Scientist: The target is a DUF4268 domain-containing protein from Flavobacteriales: MFNRNWNQNHEAFWKPALELNHNGLSNFQNNLINEVKELLNSKSINYSEKTSEHRDINDDDKKVKMITLSLNDYPESKIWIYHDMAEYDLNKIHHIYEEWGYLNPNDLKERFLNSIREILKVK

The starting design is a 64-residue minibinder: MPPLSTNVRITPRYDNRYRIRFVAGGRRYALTVEAGRITPEARRLLALLRPADRARVLRVLEAR

The two are predicted to dock like this:
Amino acid sequence: MFNRNWNQNHEAFWKPALELNHNGLSNFQNNLINEVKELLNSKSINYSEKTSEHRDINDDDKKVKMITLSLNDYPESKIWIYHDMAEYDLNKIHHIYEEWGYLNPNDLKERFLNSIREILKVK
Amino acid sequence: MPPLSTNVRITPRYDNRYRIRFVAGGRRYALTVEAGRITPEARRLLALLRPADRARVLRVLEAR
């Protein structure tokens, strides 16, 4: 739940994190992708990666990317990393993580990673 | 006078869906809409958008 300072949080923390780099990935997205891959690799979980490109509806001159990680040994398990949010469908548990539930991008990232760790702990 | 919505963001999702987020009247709104299949509930929530934002969003949701 946002407090009365949510515009200030967006300007201070989220707006810089959502800026796109030369590769068309936001800083938030690039950082999260790296840490998710490190997590999967640390547990020897194989995955395939697909990149989809879409026009940024919020800025007609820019394109944004969606990264899809499909876990090879876990049927139907996927992780989606968008330029401004993240989502998974793991072991039939589906969650969306987006800016408005979190103080800053690092808090969202840590909660997302911890949630994935918990679901994948059994392997 | 200014319309109700601010901070409108639209994120394309898998399976021809869009995540739409905005603030109106100090409240946060988030909904997922499948392109071409705008439900009455979604239409009611989108009515909270400023006219220019609503037109932009509907254009995206109705494009092919």
């Amino acid at each position: 739940m946002f407090n009365r300072n949510w515009n200030q949080n967006h300007e201070a923390f989220w707006k810089p994190a959502l800026e796109l780099n030369h590769n068309g990935l936001s800083n938030f997205q690039n950082n999260l992708i790296n840490e998710v891959k490190e997590l999967l690799n640390s547990k020897s979980i194989n995955y395939s990666e697909k990149t989809s490109e879409h026009r940024d509806i919020n800025d007609d001159d820019k394109k944004v990317k969606m990264i899809t990680l499909s876990l090879n040994d876990y049927p139907e398990s996927k992780i989606w990393i968008y330029h401004d949010m993240a989502e998974y469908d793991l072991n039939k548990i589906h969650h969306i993580y987006e800016e408005w539930g979190y103080l800053n991008p690092n808090d969202l990232k840590e909660r997302f990673l911890n949630s994935i760790r918990e679901i994948l702990k059994v392997k | 006078m200014p319309p109700l919505s601010t901070n409108v963001r639209i994120t394309p999702r898998y399976d021809n869906r869009y995540r739409i987020r905005f603030v109106a009247g100090g409240r946060r709104y988030a909904l997922t809409v499948e392109a071409g299949r705008i439900t009455p509930e979604a239409r009611r929530l989108l009515a909270l958008l400023r006219p220019a934002d609503r037109a932009r969003v509907l254009r995206v949701l109705e494009a092919r």

How does it sit?

Colleague: Its first strand runs along target I57, Y82 and M85, while binder R13, R19 and R21 pair with the target's acidic D84, E87 and E98. All structures and outcomes here are computed, so experiments might show something different.

Scientist: Binder R13 pairs with target E87, and R21 with target D84 and E98. Would the binder be predicted to bind better or worse after R13Y/R21K?

Colleague: Worse, apparently, with no reliable pose. Losing a charge or shortening a side chain may disrupt those salt bridges, but the two effects can't be separated.

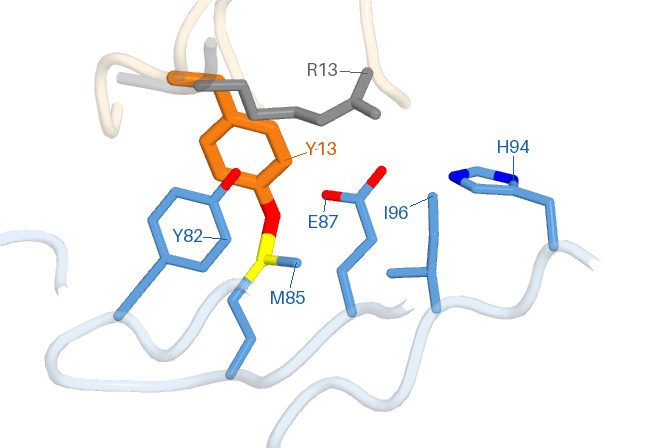
R13Y near target Y82, M85 and E87, with the old side chain gray, the new one orange and target residues blue. Each close-up shows one of several predicted models, with close polar atoms joined by dashes; the description keeps to bonds found in a majority of the models.

Scientist: Binder R28 hydrogen-bonds to target W100's backbone, and V60 touches target I57. Is R28Y/V60I predicted to bind worse than the parent sequence?

Colleague: No, it is about equivalent, so the parent stays. Y28 loses its hold, while I60 and now binder P12 touch target I57, perhaps compensating.

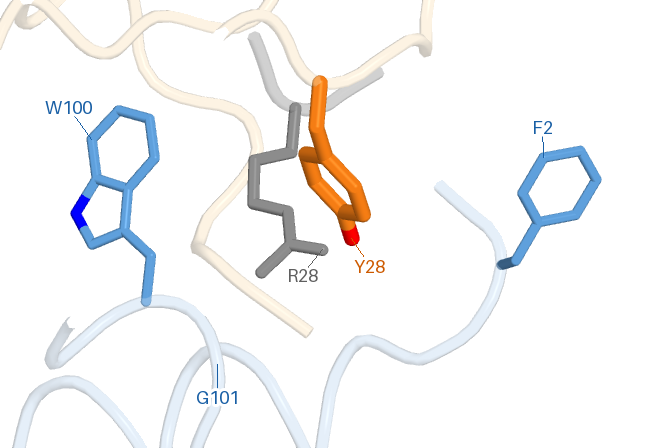
R28Y near target F2, W100 and G101.

Scientist: Binder Y14, in a loop, rests against target W80. What happens to predicted binding with Y14P?

Colleague: It gets much weaker, and the binder's placement becomes uncertain. Proline probably sacrifices that packing and constrains the loop.

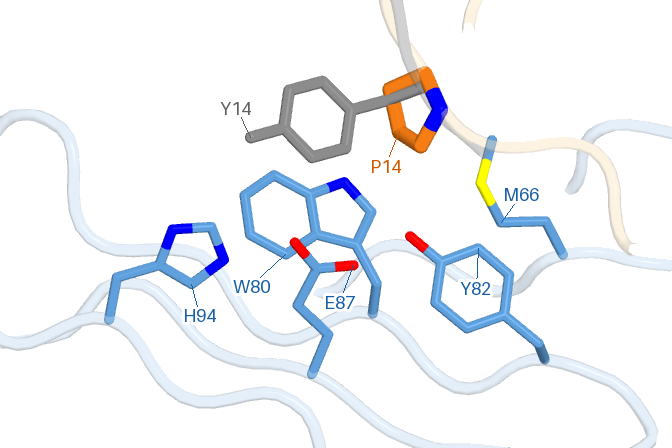
Y14P overlaid on the parent's pose, near target W80 and Y82.

Scientist: Binder I10 touches target I57 and makes a backbone hydrogen bond to N58, while R28 lies against target W100. Is I10E/R28F expected to increase affinity?

Colleague: No; a large decrease is expected, with no dependable pose. A charge against hydrophobic I57 could be costly, though R28F may contribute.

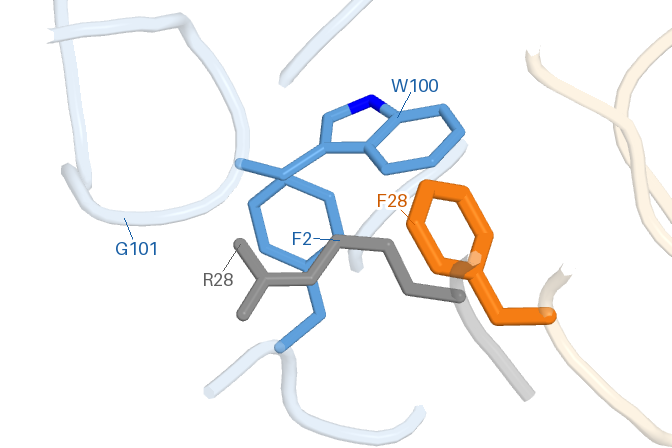
R28F overlaid on the parent's pose, near target F2 and W100.

Scientist: Binder loop residue R37 has no lasting target contact. Would modelled binding be better or worse after R37V?

Colleague: Neither, it should be similar. Valine makes no steady contact either, which probably explains it. The parent stays.

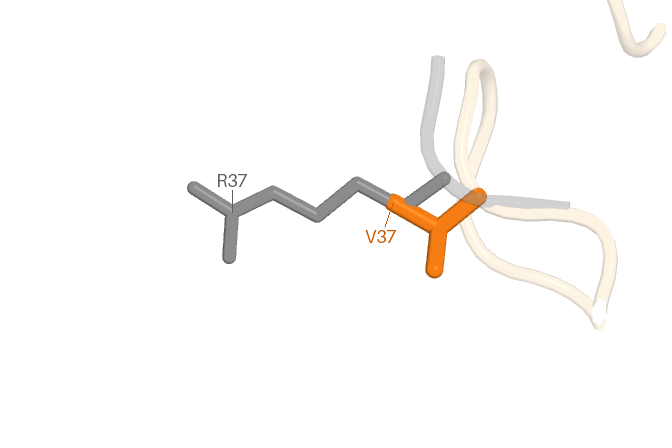
R37V, with no target residue close enough to draw.

Scientist: Back to binder Y14, against target W80. Is Y14R predicted to bind worse than the parent sequence?

Colleague: No, it is roughly equivalent, and isn't kept. Arginine still covers target W80, and adds a salt bridge to E87 and a hydrogen bond to H94, plausibly making up for the lost ring.

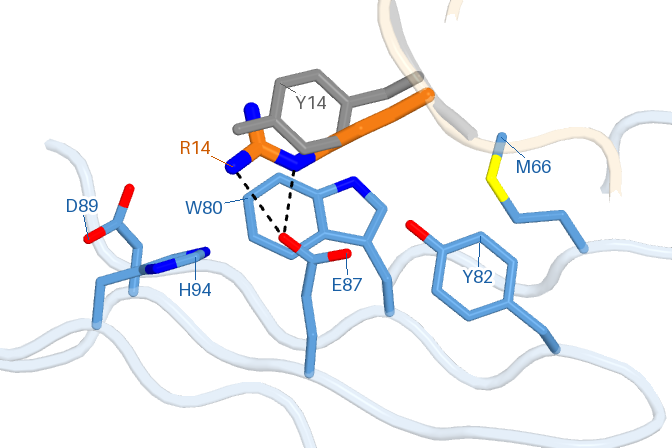
Y14R near target W80, E87 and H94.

Scientist: Binder P12, in the first strand, touches target H54. What happens to predicted binding with P12R?

Colleague: It improves, making this the parent sequence. R12 still touches H54, and binder Y14 gains contact with target E87. Removing proline may let the strand settle better.

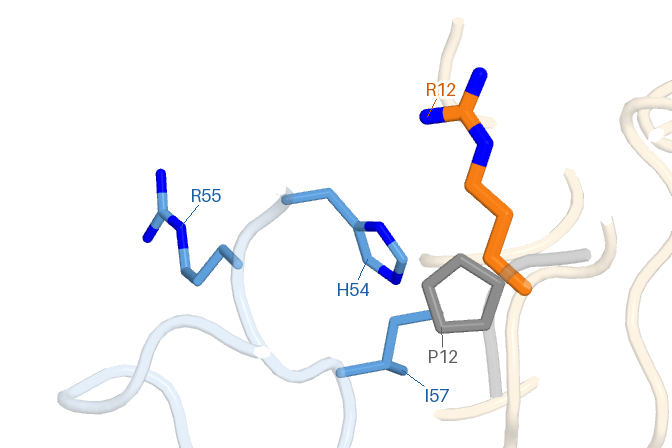
P12R near target H54, R55 and I57.

Scientist: Binder T11 nestles against target Y82 and M85 and hydrogen-bonds to D84; binder A52, in the second helix, has no steady contact. Is T11R/A52E expected to increase affinity?

Colleague: No; a large decrease is expected, without a reliable pose. Arginine may be too bulky for threonine's place, although A52E can't be excluded.

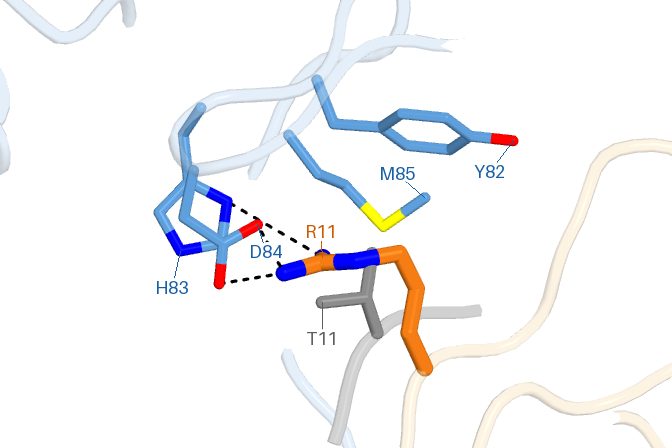
T11R near target Y82, D84 and M85.

Scientist: Binder Y14 now touches target M66, W80 and E87, with a backbone hydrogen bond to Y82. Would this parent be predicted to bind better or worse after Y14P?

Colleague: Far worse, again with uncertain placement. Proline has neither tyrosine's reach nor a backbone NH, so both packing and hydrogen bonding could suffer.

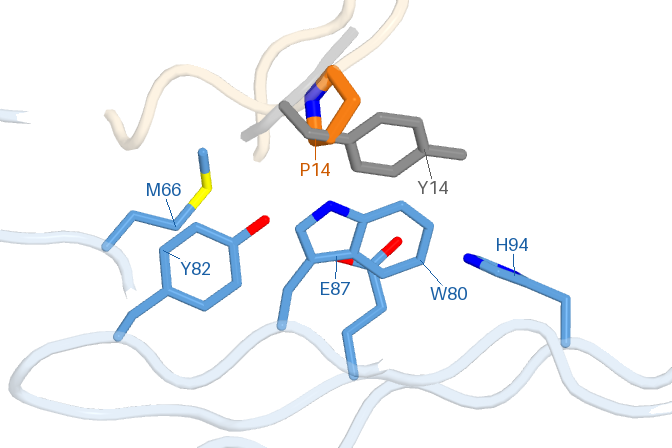
Y14P near target M66, W80 and Y82.

Scientist: Binder R12 touches target H54, and V23, in the second strand, touches target W6 and W100. Is R12K/V23I predicted to bind worse than the parent sequence?

Colleague: No, it is better, and both mutations carry forward. K12 keeps H54, and I23 meets target F2 and W6, though binder R9 loses a salt bridge to target E99. Isoleucine may fill the aromatic patch better, but neither mutation is tested alone.

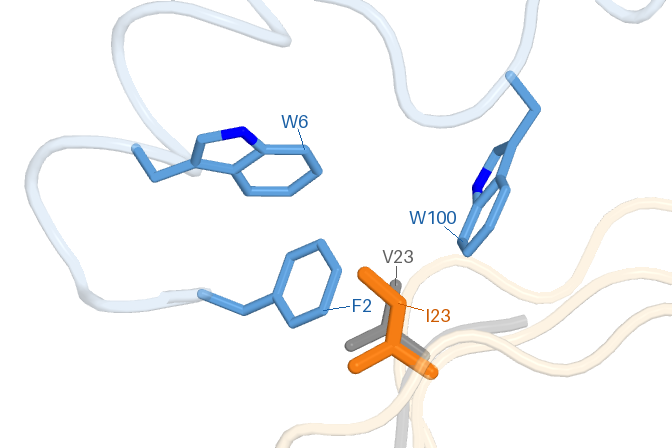
V23I near target F2, W6 and W100.

Scientist: Binder T11 hydrogen-bonds to target D84, and I23 sits in that aromatic patch. What happens to predicted binding with T11R/I23Q?

Colleague: It gets much weaker. R11 forms a salt bridge with D84, but Q23 only grazes target N7 and W100, and binder K12 loses target H54. Lost hydrophobic packing and arginine's bulk could both matter.

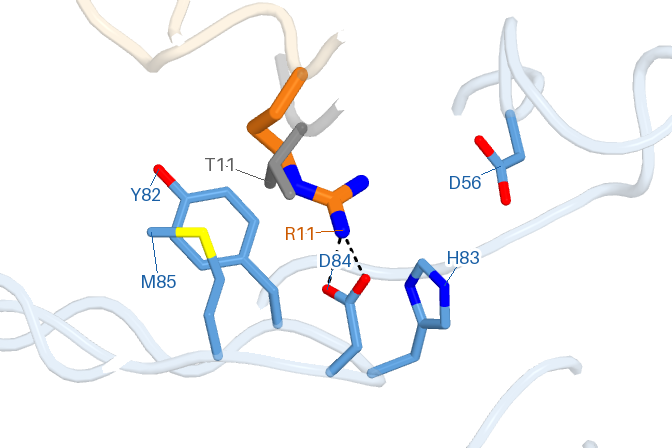
T11R near target D56, Y82, D84 and M85.

Scientist: Binder loop residues T6 and I38 make no steady target contacts. Is T6E/I38V expected to increase affinity?

Colleague: Yes, an increase is expected, and this becomes the parent sequence. E6 hydrogen-bonds to target H10 despite the like charge of target E11 nearby, and binder L4 gains a backbone hydrogen bond with target N58. Anchoring this loop may help, though V38, still without contacts, could act indirectly.

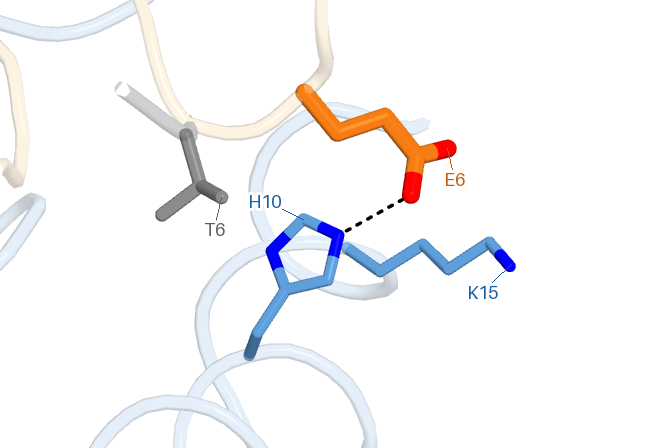
T6E near target H10 and K15, with the old binder overlaid on the new pose.

Scientist: Binder R9 and R21 both pair with target D84, and R21 also with target E98. Would modelled binding be better or worse after R9E/R21E?

Colleague: Far worse, with no convincing pose. The acidic patch probably repels the two glutamates.

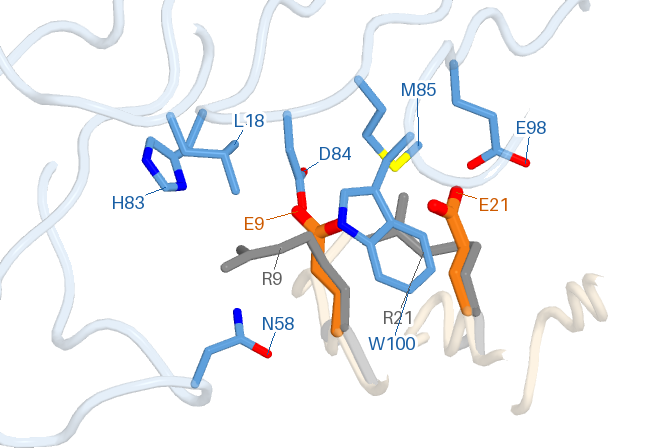
R9E/R21E overlaid on the parent's pose, near target D84, E98 and W100.

Scientist: Binder A30, in the third strand, just brushes target E98. Is A30W predicted to bind worse than the parent sequence?

Colleague: Yes, it is worse. Tryptophan still only brushes E98, and binder R28 loses its salt bridge to that residue. The added bulk may displace its neighbours.

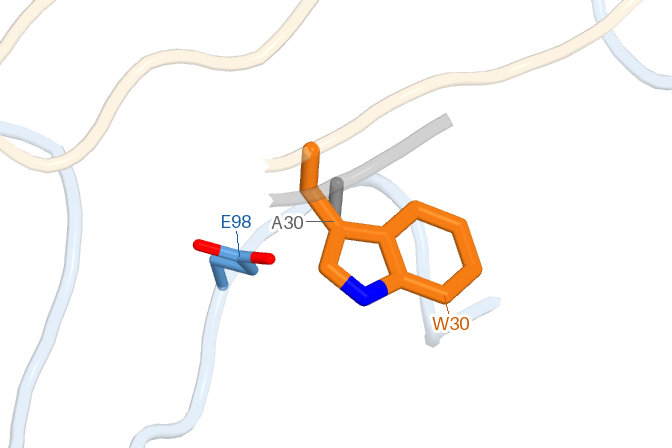
A30W near target E98.

Scientist: Binder V8, in the first strand, grazes target N58 and W100. What happens to predicted binding with V8W?

Colleague: It gets weaker. W8 hardly reaches N58, while binder L4 and E6 lose their hydrogen bonds to the target, suggesting that the large ring disturbs the preceding loop.

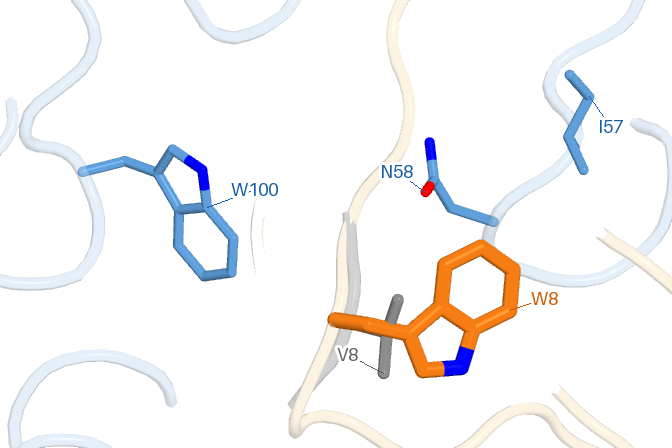
V8W near target I57, N58 and W100.

Scientist: Binder L4 and I10 both make backbone hydrogen bonds to target N58, and I10 covers target I57. Is L4Y/I10D expected to increase affinity?

Colleague: No; a large decrease is expected, and placement is unreliable. As with I10E, an acid probably suits I57 poorly, though both designs carry a second mutation.

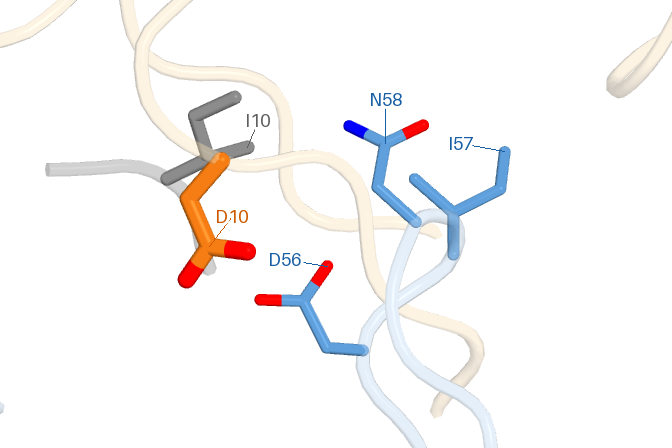
I10D near target D56, I57 and N58.

Scientist: Binder E6 hydrogen-bonds to target H10, and Y14 contacts target M66, W80, Y82 and E87. Would modelled binding be better or worse after E6M/Y14L?

Colleague: Worse, apparently. M6 touches target E11 instead of H10, and L14 retains only target M66 and W80. The hydrogen bond lost at either position could be responsible.

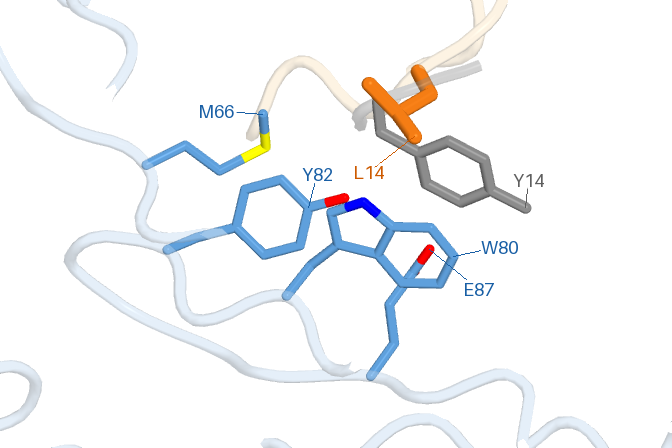
Y14L near target M66, W80, Y82 and E87.

Scientist: Which design comes out best overall?

Colleague: The one carrying T6E/P12K/V23I/I38V, predicted to bind far better than the start, with a confidently modelled interface: MPPLSENVRITKRYDNRYRIRFIAGGRRYALTVEAGRVTPEARRLLALLRPADRARVLRVLEAR

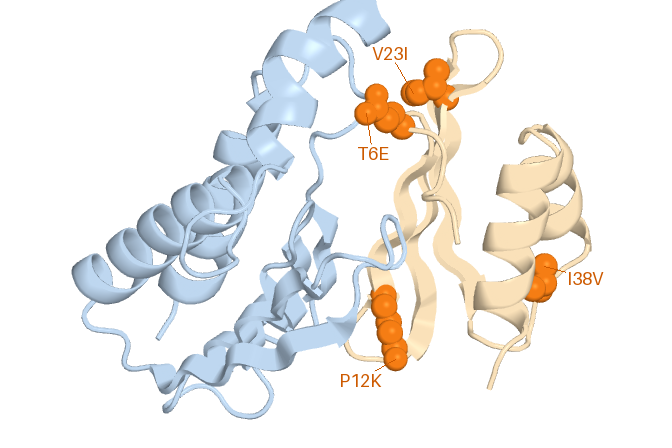
The final complex, with the target pale blue, the binder pale orange and side chains that differ from the start as orange spheres.

Scientist: So what does this target want from a binder?

Colleague: The predictions favor arginines at binder positions 9, 13, 19, 21 and 28, facing target D84, E87 and E98. They also favor hydrophobic side chains at 10, against target I57, and at 23, against target W6 and W100, with a compact hydrogen-bonding threonine at 11.

Binder position 14 takes tyrosine or arginine, both long enough to touch target W80 and E87. At 12, arginine or lysine is preferred to proline, perhaps for the backbone's sake, since K12 has no steady contact in the final complex. Glutamate at 6 appears to suit target H10.

The predictions argue against proline at 14 and tryptophan at 8 or 30. On the less direct evidence of paired mutations, they also disfavor acids at 9, 10 and 21, arginine at 11 and glutamine at 23.